Interviewer: What chemical problem does this site on an archaeal peroxiredoxin pose?

Designer: It mixes greasy and charged surface. Phenylalanines and an isoleucine sit near arginines, a lysine and a glutamate, so a binder has to cover nonpolar side chains without leaving polar groups short of partners or water. The structures and binding effects discussed here are all computed, not measured.

Interviewer: The target's sequence is: MLNVGDKAPDFTLMAYDRSMVTLSEHTGNRIILAFYPAAFTGVCTTEICTFSDSLTKLSESDTIIFGISADNVFANKIFAEQNNIKFPLLCDVERTAIKAYGVDIENFGAPGYVASQRSIFVIEEDGSIGYVWIAENPGIEPKYSEVFDYIKS

The starting design, a helical minibinder of 74 residues, is: GINEMFEKVYEFMEKVLEGLANGELTDEDFREFMKEFKKLVKEQAKENGLDFKELYDFFMISFLYKADVILRNQ

Folding the sequences together gives this model.
């Protein structure tokens, strides 16, 4: 289980535009990782749109955001297009980041289907974890005001 | 009925899933699939007296699972 103060596990994942994102290459910025269970579903749509609508606030505090799910590039690309999402969605098809962050959930809607539990991690400029929120179940939305208040502090 | 709904929706998925498996799926193919998929599920929810949002999430997760199986087995 990752705790506040731990080093954020590194990863390299393909974004929906097929570019590669390596977390450690963004050290020096505060980073929000928004893990979500599945593209196109109702709660995931609300979450990702909420963060996209808040990009101006994030930019003012030099904070970047990556969305992460086990969805393939086609799914995450069309998910972003349909909702006019303005930040990268990372395609963790191998579940490497999902497992490293300890947010994998099994049998998500089908036997053997491993998805990400909804969660928010804030990574500080030095690469350490400064904030952790993990949903009790996939239907629970993040505490958006809590995250934004944290970023502002 | 319900069995007919499952047949229609899963048959509709087959072309896109085959394209994914063969490496022939394009973004445009998938975009068109998503548009028609939403329309089909909405029609099936209405015909069967089911909640559209619940039915859509169910079939969407089923599709994503099927796509995941294909990609992990390549």
């Amino acid at each position: 289980m990752l705790n506040v103060g731990d080093k954020a596990p590194d990863f390299t994942l393909m974004a929906y535009d097929r570019s590669m994102v390596t977390l450690s290459e963004h050290t020096g910025n505060r980073i929000i990782l928004a893990f979500y269970p599945a593209a196109f579903t109702g709660v995931c749509t609300t979450e990702i749109c909420t963060f996209s609508d808040s990009l101006t606030k994030l930019s003012e505090s030099d904070t970047i955001i990556f969305g992460i799910s086990a969805d393939n590039v086609f799914a995450n690309k069309i998910f972003a297009e349909q909702n006019n999402i303005k930040f990268p969605l990372l395609c963790d098809v191998e579940r490497t980041a999902i497992k490293a962050y300890g947010v994998d959930i099994e049998n998500f809607g089908a036997p053997g289907y491993v998805a990400s539990q909804r969660s928010i991690f804030v990574i500080e400029e030095d690469g350490s974890i400064g904030y952790v929120w993990i949903a009790e179940n996939p239907g629970i939305e993040p505490k958006y005001s809590e995250v934004f208040d944290y970023i502002k502090s | 009925g319900i069995n007919e709904m499952f047949e229609k929706v899963y048959e509709f998925m087959e072309k896109v899933l085959e394209g994914l498996a063969n490496g022939e799926l394009t973004d445009e193919d998938f975009r068109e699939f998503m548009k028609e998929f939403k329309k089909l599920v909405k029609e099936q929810a209405k015909e069967n007296g089911l909640d559209f949002k619940e039915l859509y999430d169910f079939f969407m997760i089923s599709f994503l699972y099927k796509a995941d199986v294909i990609l992990r087995n390549q």

With that design as the reference, what does the binder mutation L71→D do?

Designer: The modelled interaction stays about the same, and so does the reference. L71, on helix 3, rests against the target's N72. Aspartate keeps that contact and adds a hydrogen bond, while binder M60 reaches target T41 and binder Y65 bonds to the backbone of target P111. The new bonds may only repay the cost of taking polar groups out of water.

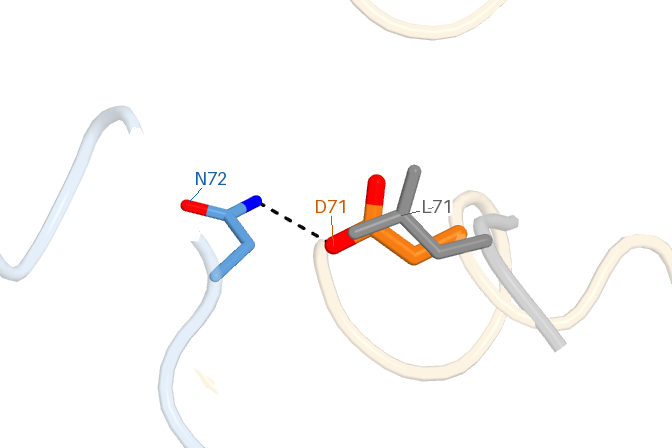
L71→D beside target N72, with the old side chain in gray, the new one in orange and the target's residues in blue. The close-ups each come from a single predicted structure, whose polar contacts are dashed; the discussion ignores those that don't recur across predictions.

Interviewer: And an aromatic ring there, L71→F?

Designer: No real change in the modelled interaction, so L71 stays. Phenylalanine lies against target N72 as leucine does. Elsewhere, binder R31 settles against target E81, and binder M34 loses touch with target I78. Extra bulk alone seems to offer little here.

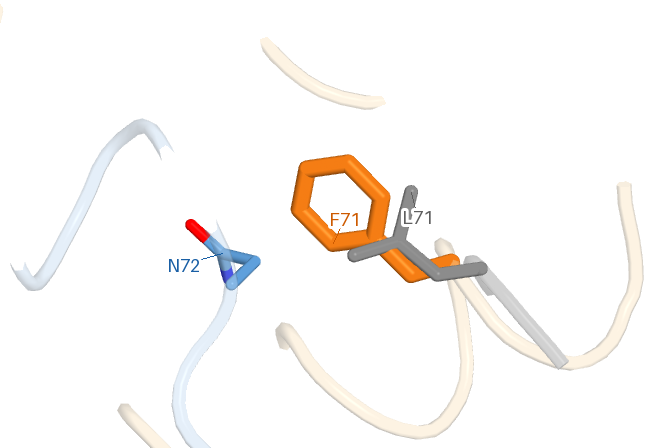
L71→F, shown with target N72.

Interviewer: What about L25→V together with T26→D?

Designer: The modelled interaction holds level, and neither is kept. Both lie in the loop after helix 1. L25 leans on the target's F74, which the shorter valine only grazes, as does either residue at 26. Binder R72 picks up target V93, possibly offsetting the loss.

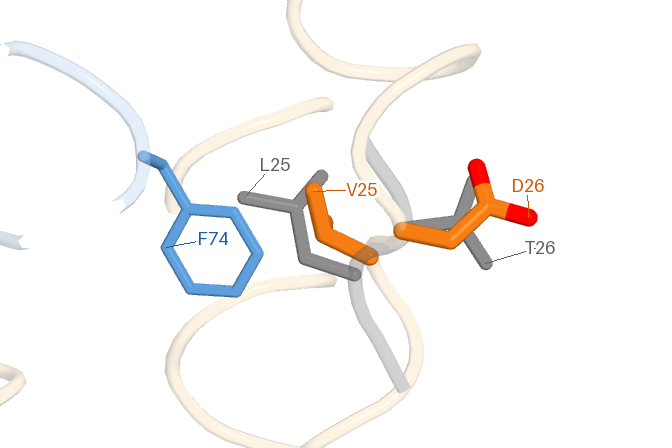
L25→V and T26→D near target F74.

Interviewer: Suppose L25→V is paired with L64→N.

Designer: Then the modelled interaction gets much weaker, and the pair is dropped. L64, on helix 3, lightly brushes the target's A38, A39, D71, A75 and Y113. The candidate has no reliable placement, so its contacts can't be read. Since V25 is tolerated in the previous candidate, I suspect the polar asparagine, though it isn't tested alone.

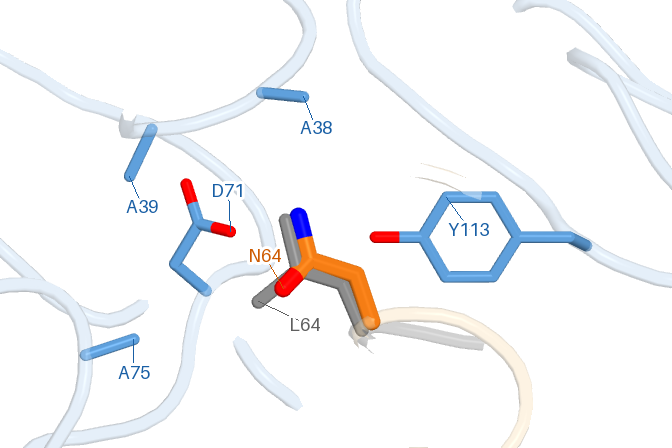
L64→N among target A38, A39, D71, A75 and Y113.

Interviewer: How does M34→D fare?

Designer: It weakens the modelled interaction sharply, so methionine stays. From helix 2, M34 covers the target's F40 and I78, whereas the aspartate candidate finds no dependable binding position. A short, charged side chain probably loses that nonpolar contact and is costly to bury.

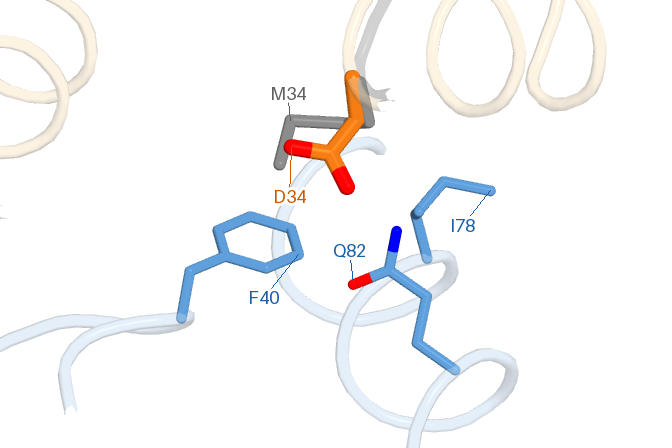
M34→D laid onto the earlier design's pose, with target F40, I78 and Q82.

Interviewer: What happens with D68→R?

Designer: The modelled interaction is far weaker, and the reference stands. D68, on helix 3, forms a salt bridge with the target's R95 and lies against its Y113. With arginine, the arrangement of the complex becomes uncertain. The likely cause is loss of the bridge, perhaps worsened by placing positive charges together.

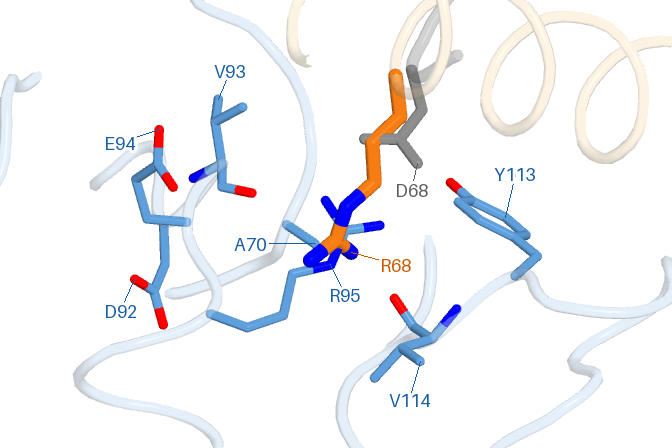
D68→R overlaid on the earlier design's pose, near target V93, R95 and Y113.

Interviewer: What does L71→I give?

Designer: A stronger modelled interaction, and this candidate becomes the reference. Isoleucine meets target N72 just as leucine does, and binder M34 slips away from target I78, so the contacts don't explain the gain. Branching closer to the backbone may fit this spot better, but that is a guess.

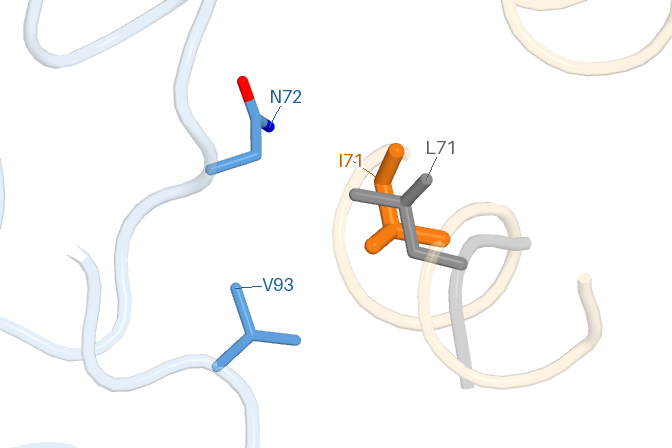
L71→I with target N72 and V93.

Interviewer: On that background, how do L64→I and D68→Q do together?

Designer: Much weaker in the modelled interaction, and both are discarded. In the reference, L64 sits against target A38 and D68 pairs with target R95. The candidate can't be placed with confidence. Glutamine lacks the charge for a salt bridge, and isoleucine changes the shape presented to A38. Either could be responsible.

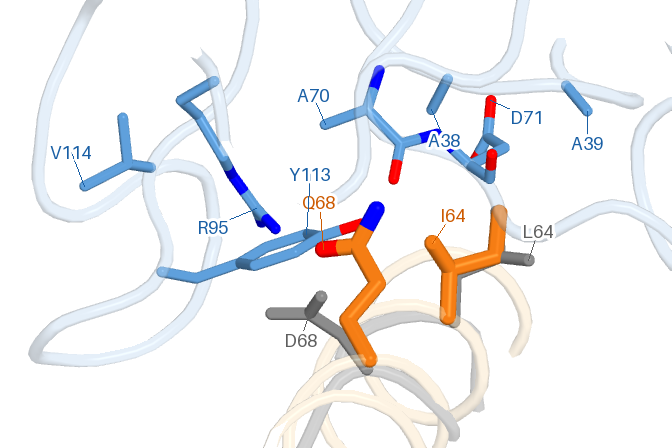
L64→I and D68→Q laid onto the earlier design's pose, with target residues including A38, R95 and Y113.

Interviewer: What if a side chain is trimmed, as in L20→A?

Designer: The modelled interaction weakens greatly, so leucine remains. L20 reaches from helix 1 to the target's F74, while alanine makes no lasting contact. Binder L25 and F30 lose F74 as well. I infer that L20 supports a whole nonpolar cluster around that ring.

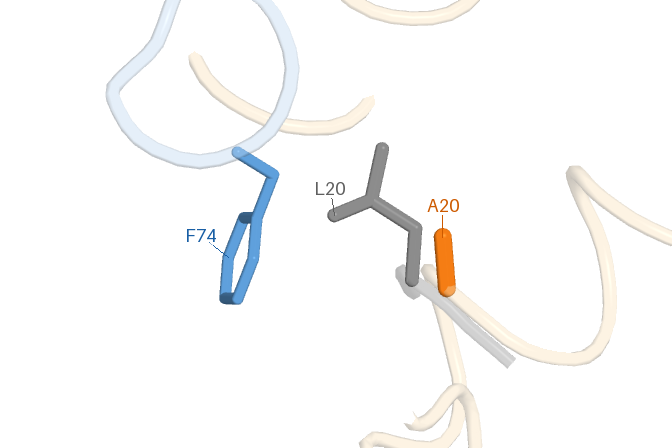
L20→A beside target F74.

Interviewer: And L64→V combined with A67→N?

Designer: That pair leaves the modelled interaction far weaker and isn't carried forward. In the reference, L64 contacts target A38, and A67, also on helix 3, just skims target N72. No trustworthy complex emerges for the candidate. Valine may be too short, or asparagine awkward to accommodate, and the two effects can't be separated.

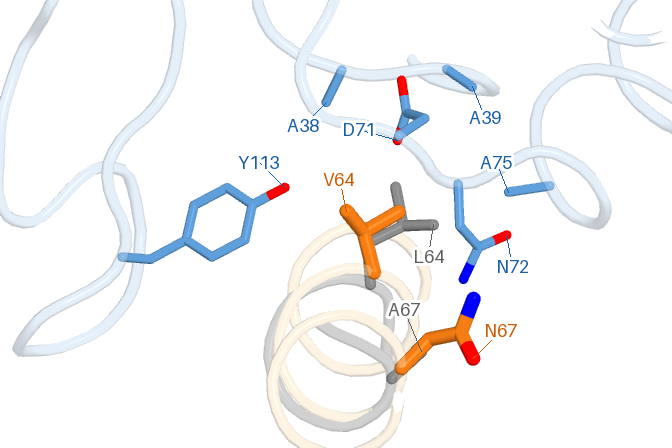
L64→V and A67→N, with target residues including A38, D71 and N72.

Interviewer: How about L25→F with L64→K?

Designer: There is a steep weakening of the modelled interaction, and the reference is unchanged. The leucines contact target F74 and A38 respectively, but after the swap the binder has no well-defined position. A ring might crowd the loop, or lysine might bring charge into a spot suited to hydrocarbon.

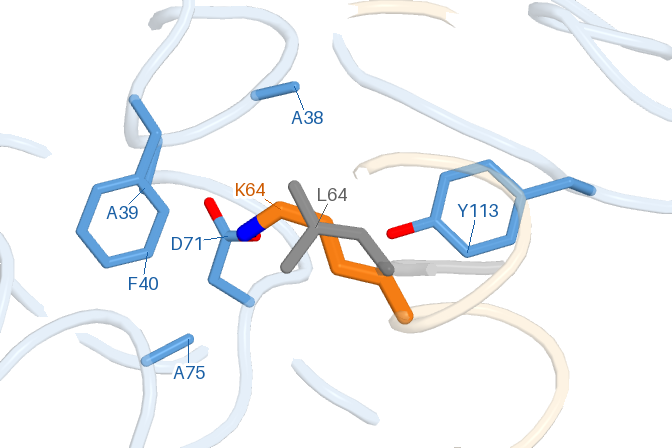
L64→K among target A38, A39, F40, D71, A75 and Y113.

Interviewer: What comes of D68→F?

Designer: The modelled interaction gets much weaker, so D68 stays. Phenylalanine could in principle lie against target Y113, but it can't replace the salt bridge to R95, and no convincing complex forms in the prediction. Arginine, glutamine and phenylalanine all remove the negative charge, which suggests that the charge matters.

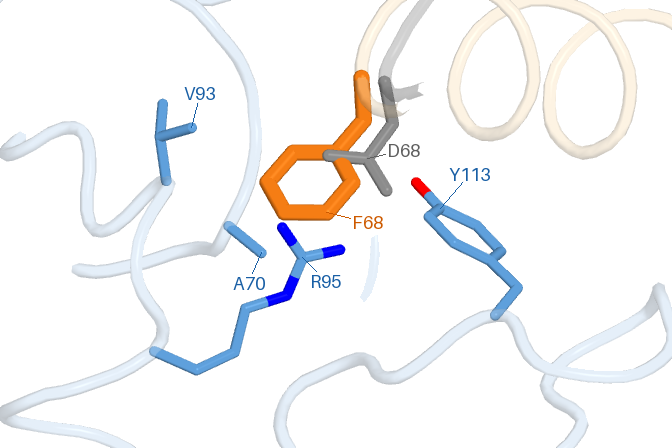
D68→F overlaid on the earlier design's pose, with target A70, V93, R95 and Y113.

Interviewer: And D27→E alongside L64→V?

Designer: The modelled interaction is greatly weakened, and neither is adopted. D27, on helix 2, makes a salt bridge with target K77, and L64 meets target A38. The candidate's placement is unreliable. Glutamate preserves the charge, and every candidate replacing L64 has fared poorly, so valine is the likelier cause. Still, L64 never changes on its own.

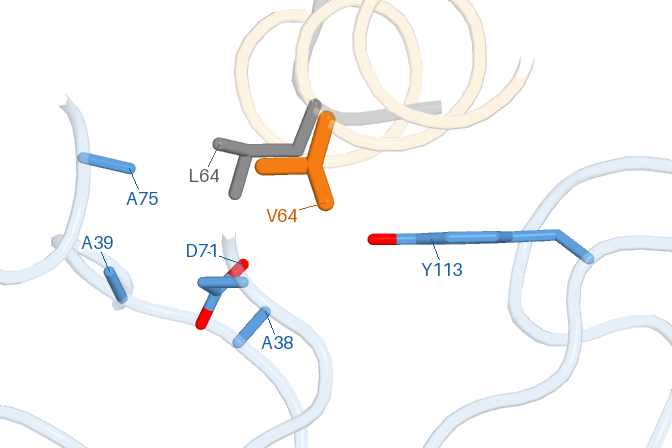
L64→V laid onto the earlier design's pose, with target A38, A39, D71, A75 and Y113.

Interviewer: What is the effect of A67→M?

Designer: The modelled interaction gets much stronger, making this the new reference. Alanine only skims target N72, while methionine extends to brush F74 too. A flexible, nonpolar chain may fill spare room beside that ring, although such light contacts don't fully account for so large a gain.

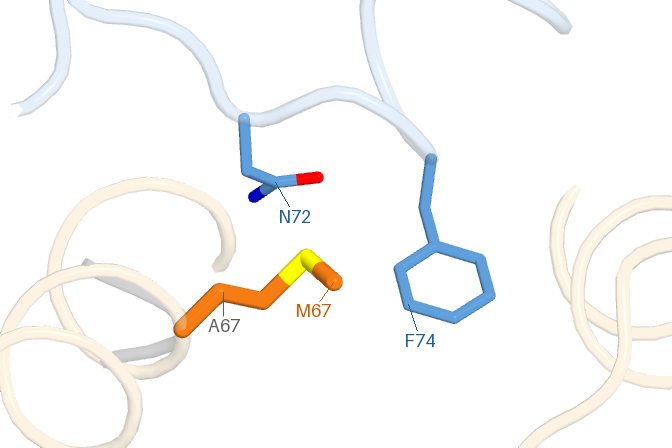
A67→M with target N72 and F74.

Interviewer: With I71 and M67 in place, what does M34→L do?

Designer: It leaves the modelled interaction essentially unchanged, and M34 is retained. In this reference methionine contacts target F40, and leucine reaches both F40 and I78. Binder D27 and R31 gain contact with target I78 and E81 respectively, but binder L25 loses target F74. Given the aspartate result, nonpolar character seems more important here than exact shape.

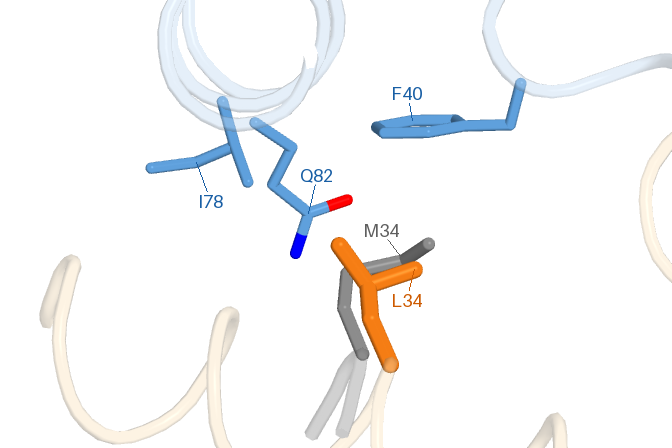
M34→L with target F40, I78 and Q82.

Interviewer: What about K38→E with M60→V?

Designer: Together they strengthen the modelled interaction, and both join the reference. Position 38, on helix 2, has no persistent target contact with either residue. On helix 3, valine rests on target F40 as methionine does, so the contacts offer no explanation. Valine's lower flexibility or the shift in overall charge might help, but neither mutation can be credited alone.

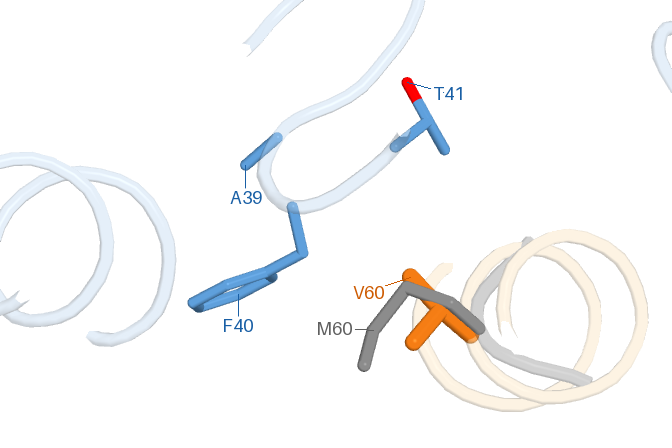
M60→V with target A39, F40 and T41.

Interviewer: And R72→K?

Designer: The modelled interaction is about as strong as before, so R72 stays. This helix 3 arginine lies near the target's R95, and lysine leaves a positive charge in the same neighborhood. Any repulsion presumably persists, and the effect of removing that charge is untested.

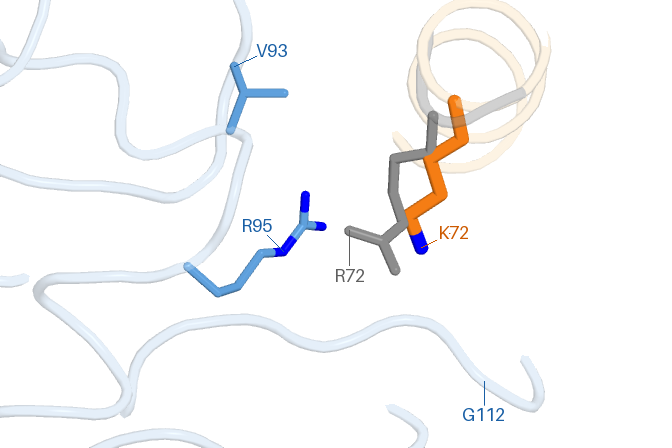
R72→K with target V93, R95 and G112.

Interviewer: Which design comes out best overall?

Designer: The one carrying L71→I, A67→M, K38→E and M60→V. Its modelled interaction is much stronger than the starting design's, and its interface is confidently predicted, though whether it really binds is unknown.

Its sequence is: GINEMFEKVYEFMEKVLEGLANGELTDEDFREFMKEFEKLVKEQAKENGLDFKELYDFFVISFLYKMDVIIRNQ

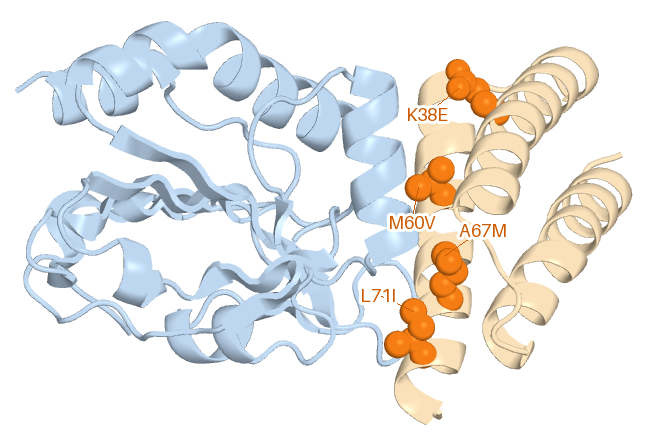
The whole final complex, with the target in pale blue, the binder in pale orange and the side chains that differ from the start as orange spheres.

Interviewer: So what does this target want from a binder?

Designer: The predictions favor nonpolar cover for the target's F40, F74 and I78. Binder L20, L25 and F30 gather around F74, with L20 needing more reach than alanine offers. F30 and M34 span F40 and I78, and leucine also serves at 34. Y56 and V60 add to the cover of F40, while I61 and Y65 lie against the loop holding target F108, A110 and Y113. Methionine is favored at 67 and isoleucine at 71.

Around that patch, the modelled interface pairs opposite charges: binder D68 with target R95, D27 with target R18 and K77, and R31 with target E81. Of these, only D68 is tested alone, and it appears essential. The predictions argue against removing that negative charge, putting aspartate at 34 or shrinking L20. They also favor keeping leucine at 64, though that evidence comes entirely from paired mutations.